The target is ribonuclease P protein component 4 from Methanosarcina mazei.

Target sequence: MPRAARKQQKNLIQNIAVQRMWRLFERAKVELPENPERSRHYVQLIRNISMRNRISIPREIKSRICKHCYSFLTPGYNARYRLNEGFVVITCEHCGKEMRYPYKKLK

Starting minibinder sequence: MFEKIAKLIKERLKDPENWTVDMRPDPKSGKGWTEVTISSKKAELPFVVSEKNSEISLDLIVDAIVRMAEEVAENQ

Predicted complex (target, then binder):
């Protein structure tokens, strides 16, 4: 396989994996109010895709999931978002743990 | 500072007439923190914002609030 075709195939595989993460993100969001355990399962699947394909979870998704208990996070419902100079600090109310992200990494 | 944040949020929302922005001192975090709540008919989203921010950080904070509000609205 020529180098140009190999690069195109790798980009397609990564794009498909990212599209699957976004679909699972939407399902986790929709399931959260009625089925929080099912919502967490979809978040686990997002992380599994990221690990198996060795690709980063999109930043918009990363800031909406708890990396400790896999809860899908919504401000005021099950998470507290603190916005300060340079950082977002997210507290998951389900497990009580914090996540800190620089704004650079969320953009 | 609060009037500036509320103005910027309203300027950047796609449908600003559907949202209300309220601010109060954050009761849980104490001095130096403001609770900014953005509300629609279907959602109430509180964010806790530091009162001490540069103009650059303020811009990023407003963008984060607007992005999350519109994402929630689109999936209701």

All structures and binding effects described here are computed, not measured.

The first candidate makes the changes N53I/S57L in the starting binder, where N53 hydrogen-bonds to the backbone of target E85 and S57 bonds to and rests against the same residue. Swap in N53I/S57L and the predicted binding ends up far weaker. No reliable pose emerges, so new contacts cannot be assigned. Losing two polar links to E85 may be more than this starting interface can bear. The starting design remains the template, meaning the best design so far, on which each candidate is built.

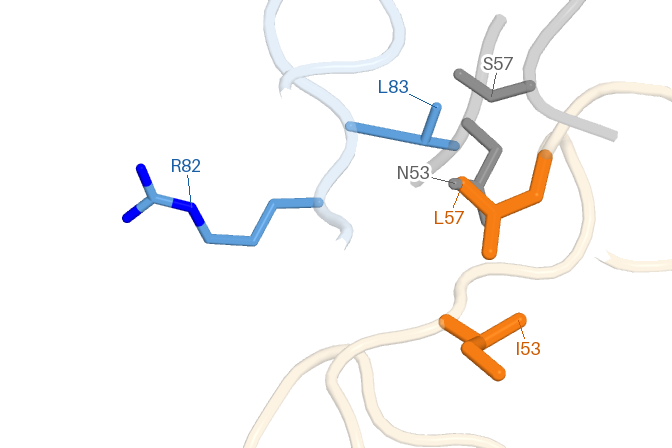
N53I/S57L near target R82 and L83, with the old binder laid onto the new pose, old side chains in gray, new ones in orange and target residues in blue. Each close-up shows one of several predicted models, with close polar atoms joined by dashes; a bond that most other predictions lack is treated as absent in the text.

Next is S50N/E71D. Binder S50 pairs its strand backbone with target L83 and touches N84, while E71, on binder helix 2, lies against target F25 and forms salt bridges with K29 and R64. Set against the template, this variant is predicted to bind far tighter, and it becomes the new template. N50 keeps the backbone pairing and D71 keeps both salt bridges, though near the like charge of target E26. Binder S57 gains a hydrogen bond to the backbone of target G86. These modest differences do not readily explain so large a gain, and neither change can be credited alone.

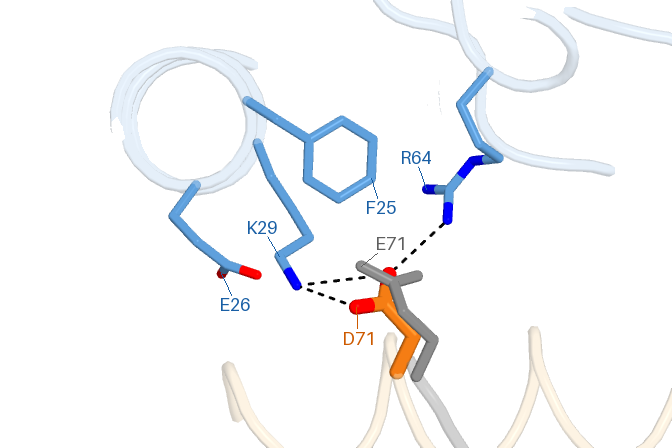
E71D with target F25, E26, K29 and R64.

I61A/A64F alters neighboring turns of helix 2, where I61 contacts target L83 and Y103 and A64 has no lasting partner. Applied to the template, the pair yields a tighter binder in the model and is carried forward. A61 still touches L83, while F64 settles among target S63, Y81, L83 and V88. The ring probably fills a largely hydrophobic patch, and the smaller residue at 61 may give it room.

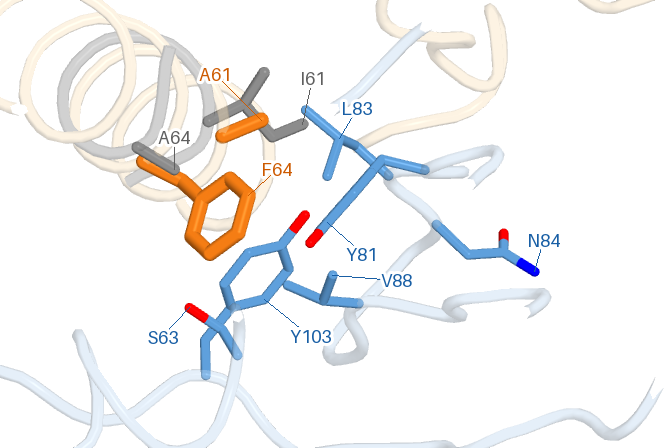
I61A/A64F with target S63, Y81, L83, N84, V88 and Y103.

S54L/R67W replaces a loop serine that hydrogen-bonds to target E85 through both backbone and side chain, and a helix 2 arginine paired with target E60. Relative to the template, it makes the predicted interaction slightly weaker and is not kept. L54 has no stable contact, and W67 leans on target E60 and R64 without a salt bridge. New hydrogen bonds from binder N53 to target N84 and Y103 may partly offset the lost polar contacts.

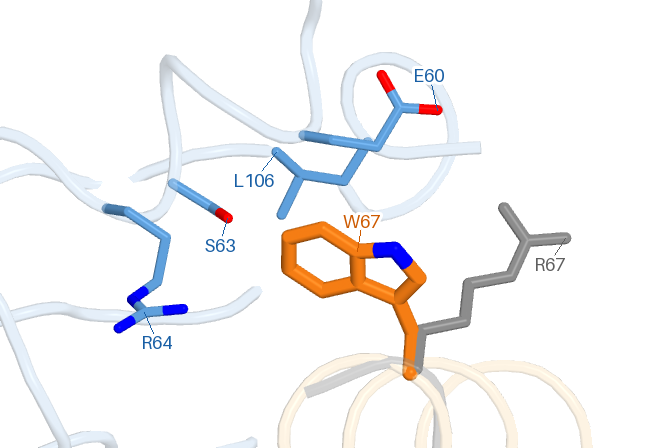
R67W with target E60, S63, R64 and L106.

N53K/F64M changes the loop asparagine bonded to the backbone of target L83 and E85, along with the newly installed ring. With both swapped in, the binder is expected to bind much like the template, which stays. K53 hydrogen-bonds to target Y103 and the backbone of L83 and N84, whereas M64 retains only V88 among the ring's partners. Gains in the loop may balance poorer packing from the helix.

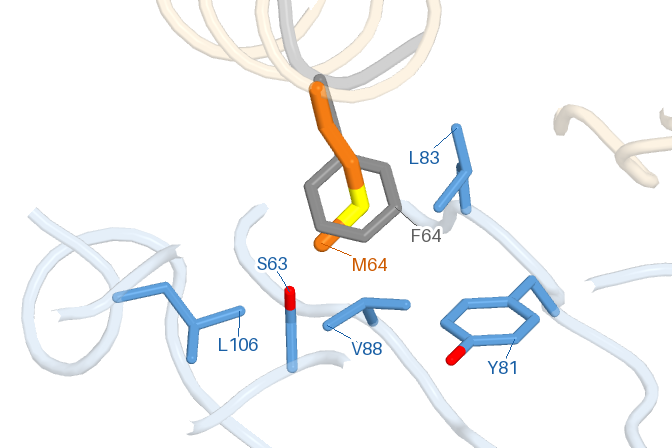
F64M with target S63, Y81, L83, V88 and L106.

V48Y/D71E involves strand residue V48, which pairs its backbone with target Y81 and L83 and touches R82, and D71, which bridges to target K29 and R64. In the prediction, variant and template bind about the same, so the template stands. Y48 adds contact with target R80, and E71 preserves both salt bridges, while a hydrogen bond from binder N50 to target N84 disappears. Either acid appears workable at 71, although opposing effects of the two changes cannot be excluded.

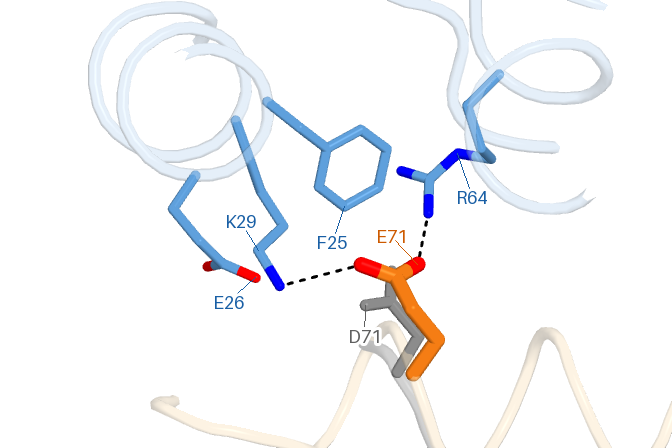
D71E with target F25, E26, K29 and R64.

I65Y/D71E combines the same exchange of acids with a change at I65, a helix 2 residue resting on target L83. This combination yields a looser predicted binder and is dropped. E71 keeps the contacts of D71, but Y65 only grazes L83, and hydrogen bonds from binder N50 and S57 to target N84 and E85 are lost. The bulky, more polar tyrosine may fit poorly where isoleucine sat.

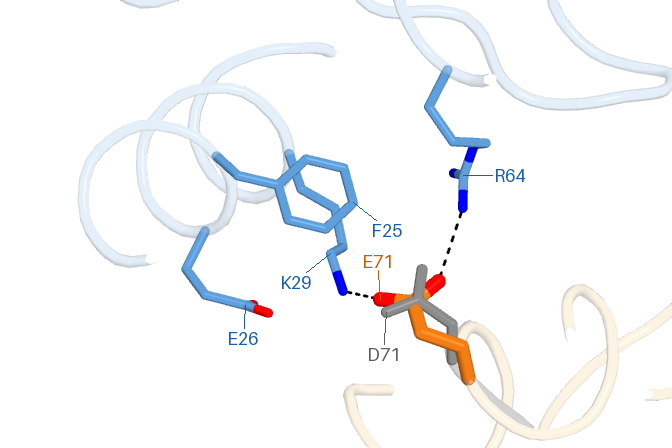
D71E in the I65Y/D71E candidate, beside target F25, E26, K29 and R64.

S29E/S57N replaces two binder serines: S29, in a loop, hydrogen-bonds to target R80, and S57 to target E85 and the G86 backbone. Compared with the template, the computed interaction is weaker, and neither change is kept. E29 forms salt bridges with target R80 and R82. N57 still bonds to E85 and reaches target Y103 but loses G86, and binder S54 loses a bond to E85. A poorer fit at this target loop plausibly outweighs the new charge pairs.

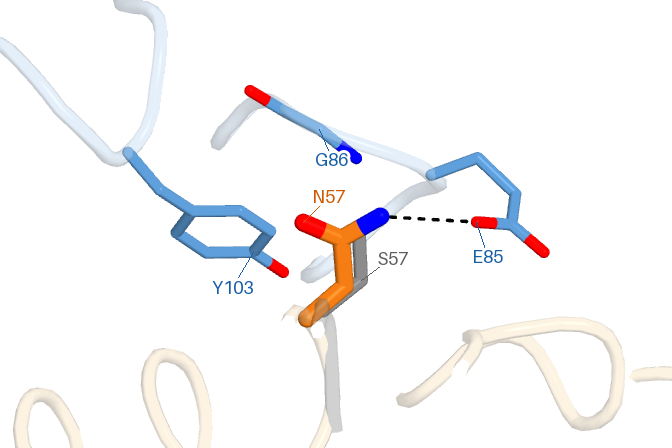
S57N with target E85, G86 and Y103.

L60V/D71W shortens a helix 2 leucine that lies on target Y103 and replaces the acid between target K29 and R64. Swap these in and the binder ends up weaker in the model, leaving the template in place. V60 touches target Y103 and K107, and W71 lies against target W22 and F25. Aromatic contact probably cannot replace the two salt bridges, though binder S54 and S57 also lose their hydrogen bonds to target E85.

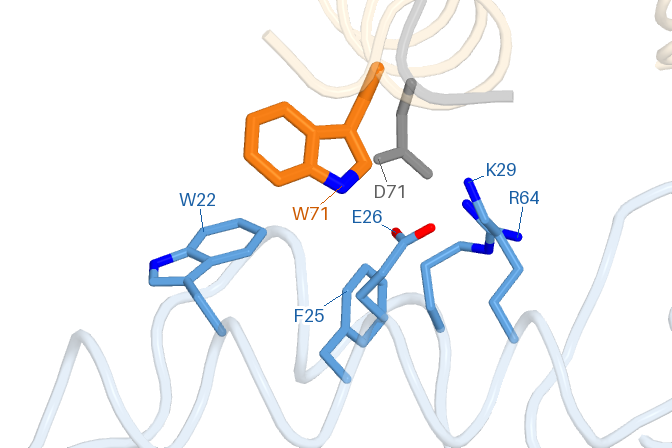
D71W with target W22, F25, E26, K29 and R64.

The next candidate is K28Q/R67Y/M68W/N75E. Binder loop residue K28 sits against the like-charged target R80. On helix 2, R67 pairs with target E60, M68 covers target R64, P75 and Y81, and N75 bonds to target E26 and touches K29. Versus the template, the variant is predicted to bind more weakly and is set aside. Q28 hydrogen-bonds to R80, Y67 turns to target K107, W68 keeps the methionine's partners, and E75 pairs with K29 but sits near the negative E26. That repulsion, the lost salt bridge at 67 and lost bonds to target N84 and E85 could all contribute.

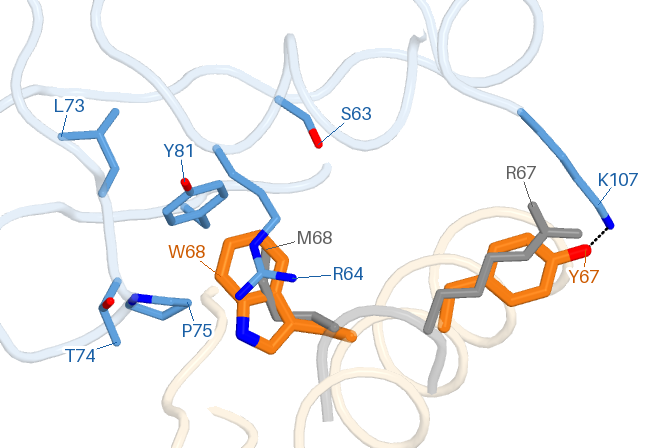
R67Y/M68W with target S63, R64, P75, Y81 and K107.

V48Y/N75W places aromatic residues at the strand position beside target R82 and the helix position bonded to target E26. Applied to this binder, it yields looser computed binding, and the template is retained. Y48 again reaches target R80, while W75 rests on target K29 and V30 without the E26 bond. Binder N50 and S57 also lose bonds to target N84 and E85. Since V48Y was tolerated alongside D71E, the tryptophan is the likelier cause.

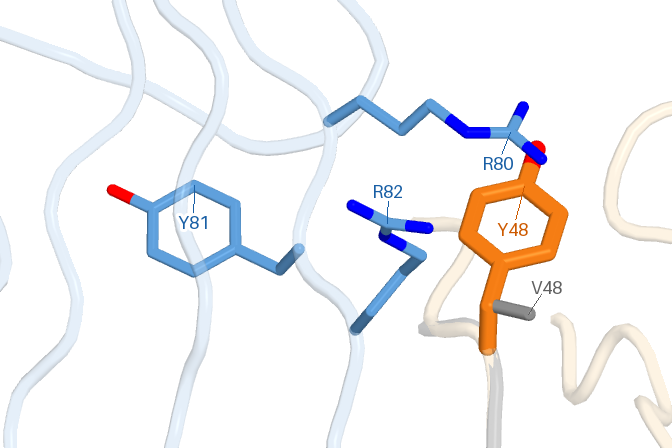
V48Y with target R80, Y81 and R82.

S57K/I65F enlarges both the serine at target E85 and G86 and the isoleucine on target L83. Relative to the template, it makes the modelled interaction weaker and is discarded. K57 forms no salt bridge with E85 and instead lies on target Y103, while F65 touches target Y81 and L83. Losing the serine's hydrogen bonds is a likely cost, and a ring at 65 may again disturb nearby packing.

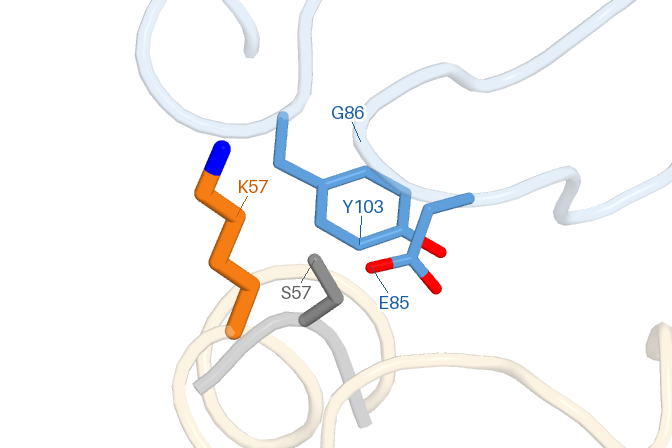
S57K with target E85, G86 and Y103.

V48Y/N53I/L60E/D63E spans the binder's strand, loop and helix. V48 touches target R82, N53 bonds to the backbone of target L83 and E85, L60 rests on target Y103, and D63 has no steady partner. With these swapped in, the design is a stronger predicted binder and becomes the template. Y48 adds target R80, and I53 lies against target N84. Binder E60 keeps the Y103 contact, and both new glutamates form salt bridges with target K107. This charge pairing is a plausible source of the gain, though no change is isolated.

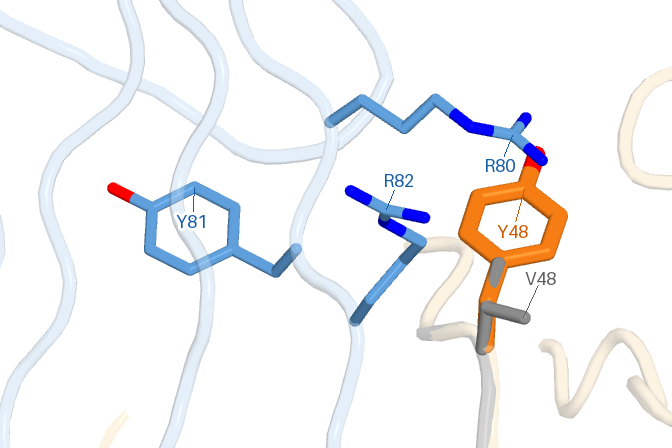
V48Y in the V48Y/N53I/L60E/D63E candidate, beside target R80, Y81 and R82.

A6K/E35R/I56R/S57L changes three binder residues with no lasting target contact, plus the serine bonded to target E85 and G86. Variant and template are predicted to bind about equally, so the template stays. K6 and R35 remain unengaged, R56 only brushes E85, and L57 rests on E85 without hydrogen bonds. Notably, this binder contains both I53 and L57, the pair that fared so poorly in the first candidate. Contacts acquired since then may make it less dependent on polar links to this loop.

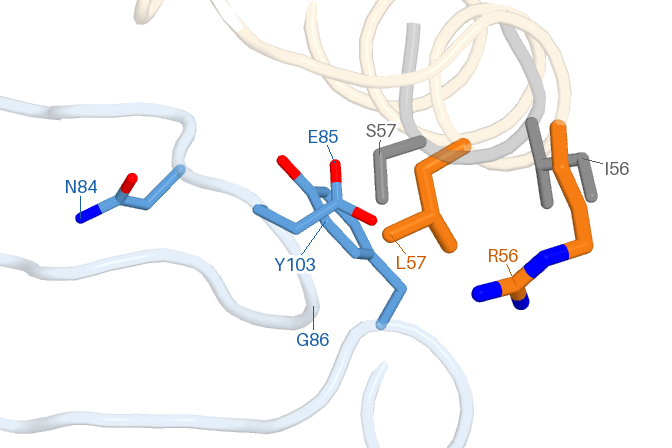
I56R/S57L with target N84, E85, G86 and Y103.

K31P/F64L alters a loop lysine with no steady target contact and the ring that now touches target S63, Y81, L83, V88 and L106. It yields a binder computed to be roughly equivalent to the template and is not adopted. P31 stays unengaged and L64 keeps only V88, while binder W33 gains contact with target L83. The contacts do not clearly explain why the smaller side chain costs so little.

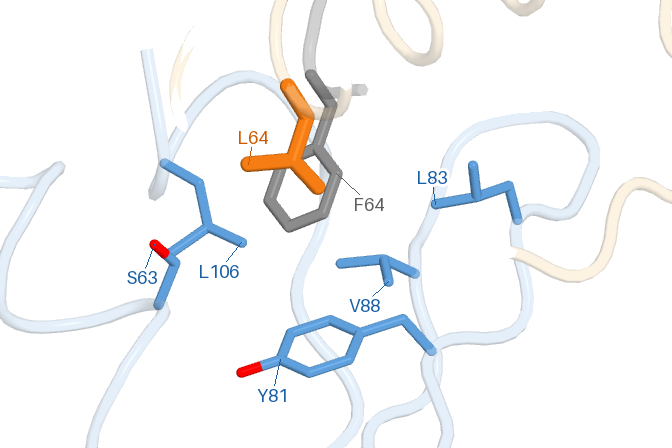
F64L with target S63, Y81, L83, V88 and L106.

The best design overall carries V48Y/S50N/N53I/L60E/I61A/D63E/A64F/E71D and is predicted to bind far more tightly than the start, with a confidently modelled interface.

Final sequence: MFEKIAKLIKERLKDPENWTVDMRPDPKSGKGWTEVTISSKKAELPFYVNEKISEISLDEAVEFIVRMAEDVAENQ

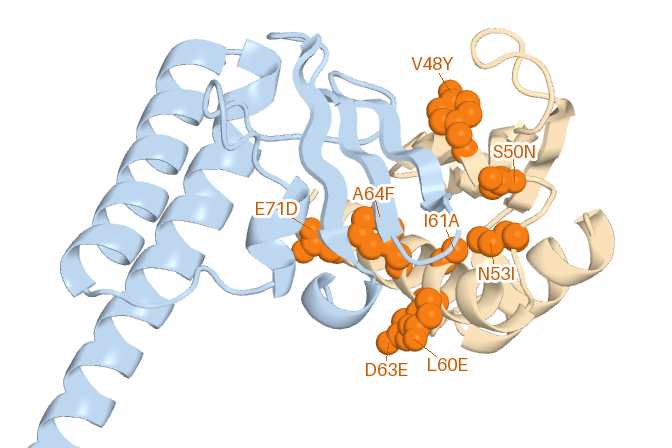
The final complex, with the target in pale blue, the binder in pale orange and side chains that differ from the start as orange spheres.

The predictions favor a binder that pairs a strand with the target's Y81 to L83 segment through the backbone of positions 48 and 50, with valine or tyrosine at 48 and asparagine at 50 in the better designs. Around this pairing, binder F47, V49, I65 and M68 cover the hydrophobic surface formed by target P75, Y81 and L83. A small residue at 61 together with a sizeable hydrophobic one at 64 extends that cover to target V88. Phenylalanine reaches the most partners, though candidates with methionine or leucine hold level.

At the edges, the predictions favor complementary polar groups: binder D26 for target R80, acids at 60 and 63 for target K107, and an acid at 71 for target K29 and R64. Binder serines at 54 and 57 suit the target's E85 loop, although leucine at 57 is tolerated in a more developed interface. Changes to avoid, each seen only in combination with others, are aromatic residues at 65 or 67, tryptophan at 71 or 75, asparagine or lysine at 57, and removal of the polar links to E85 before the rest of the interface is well anchored.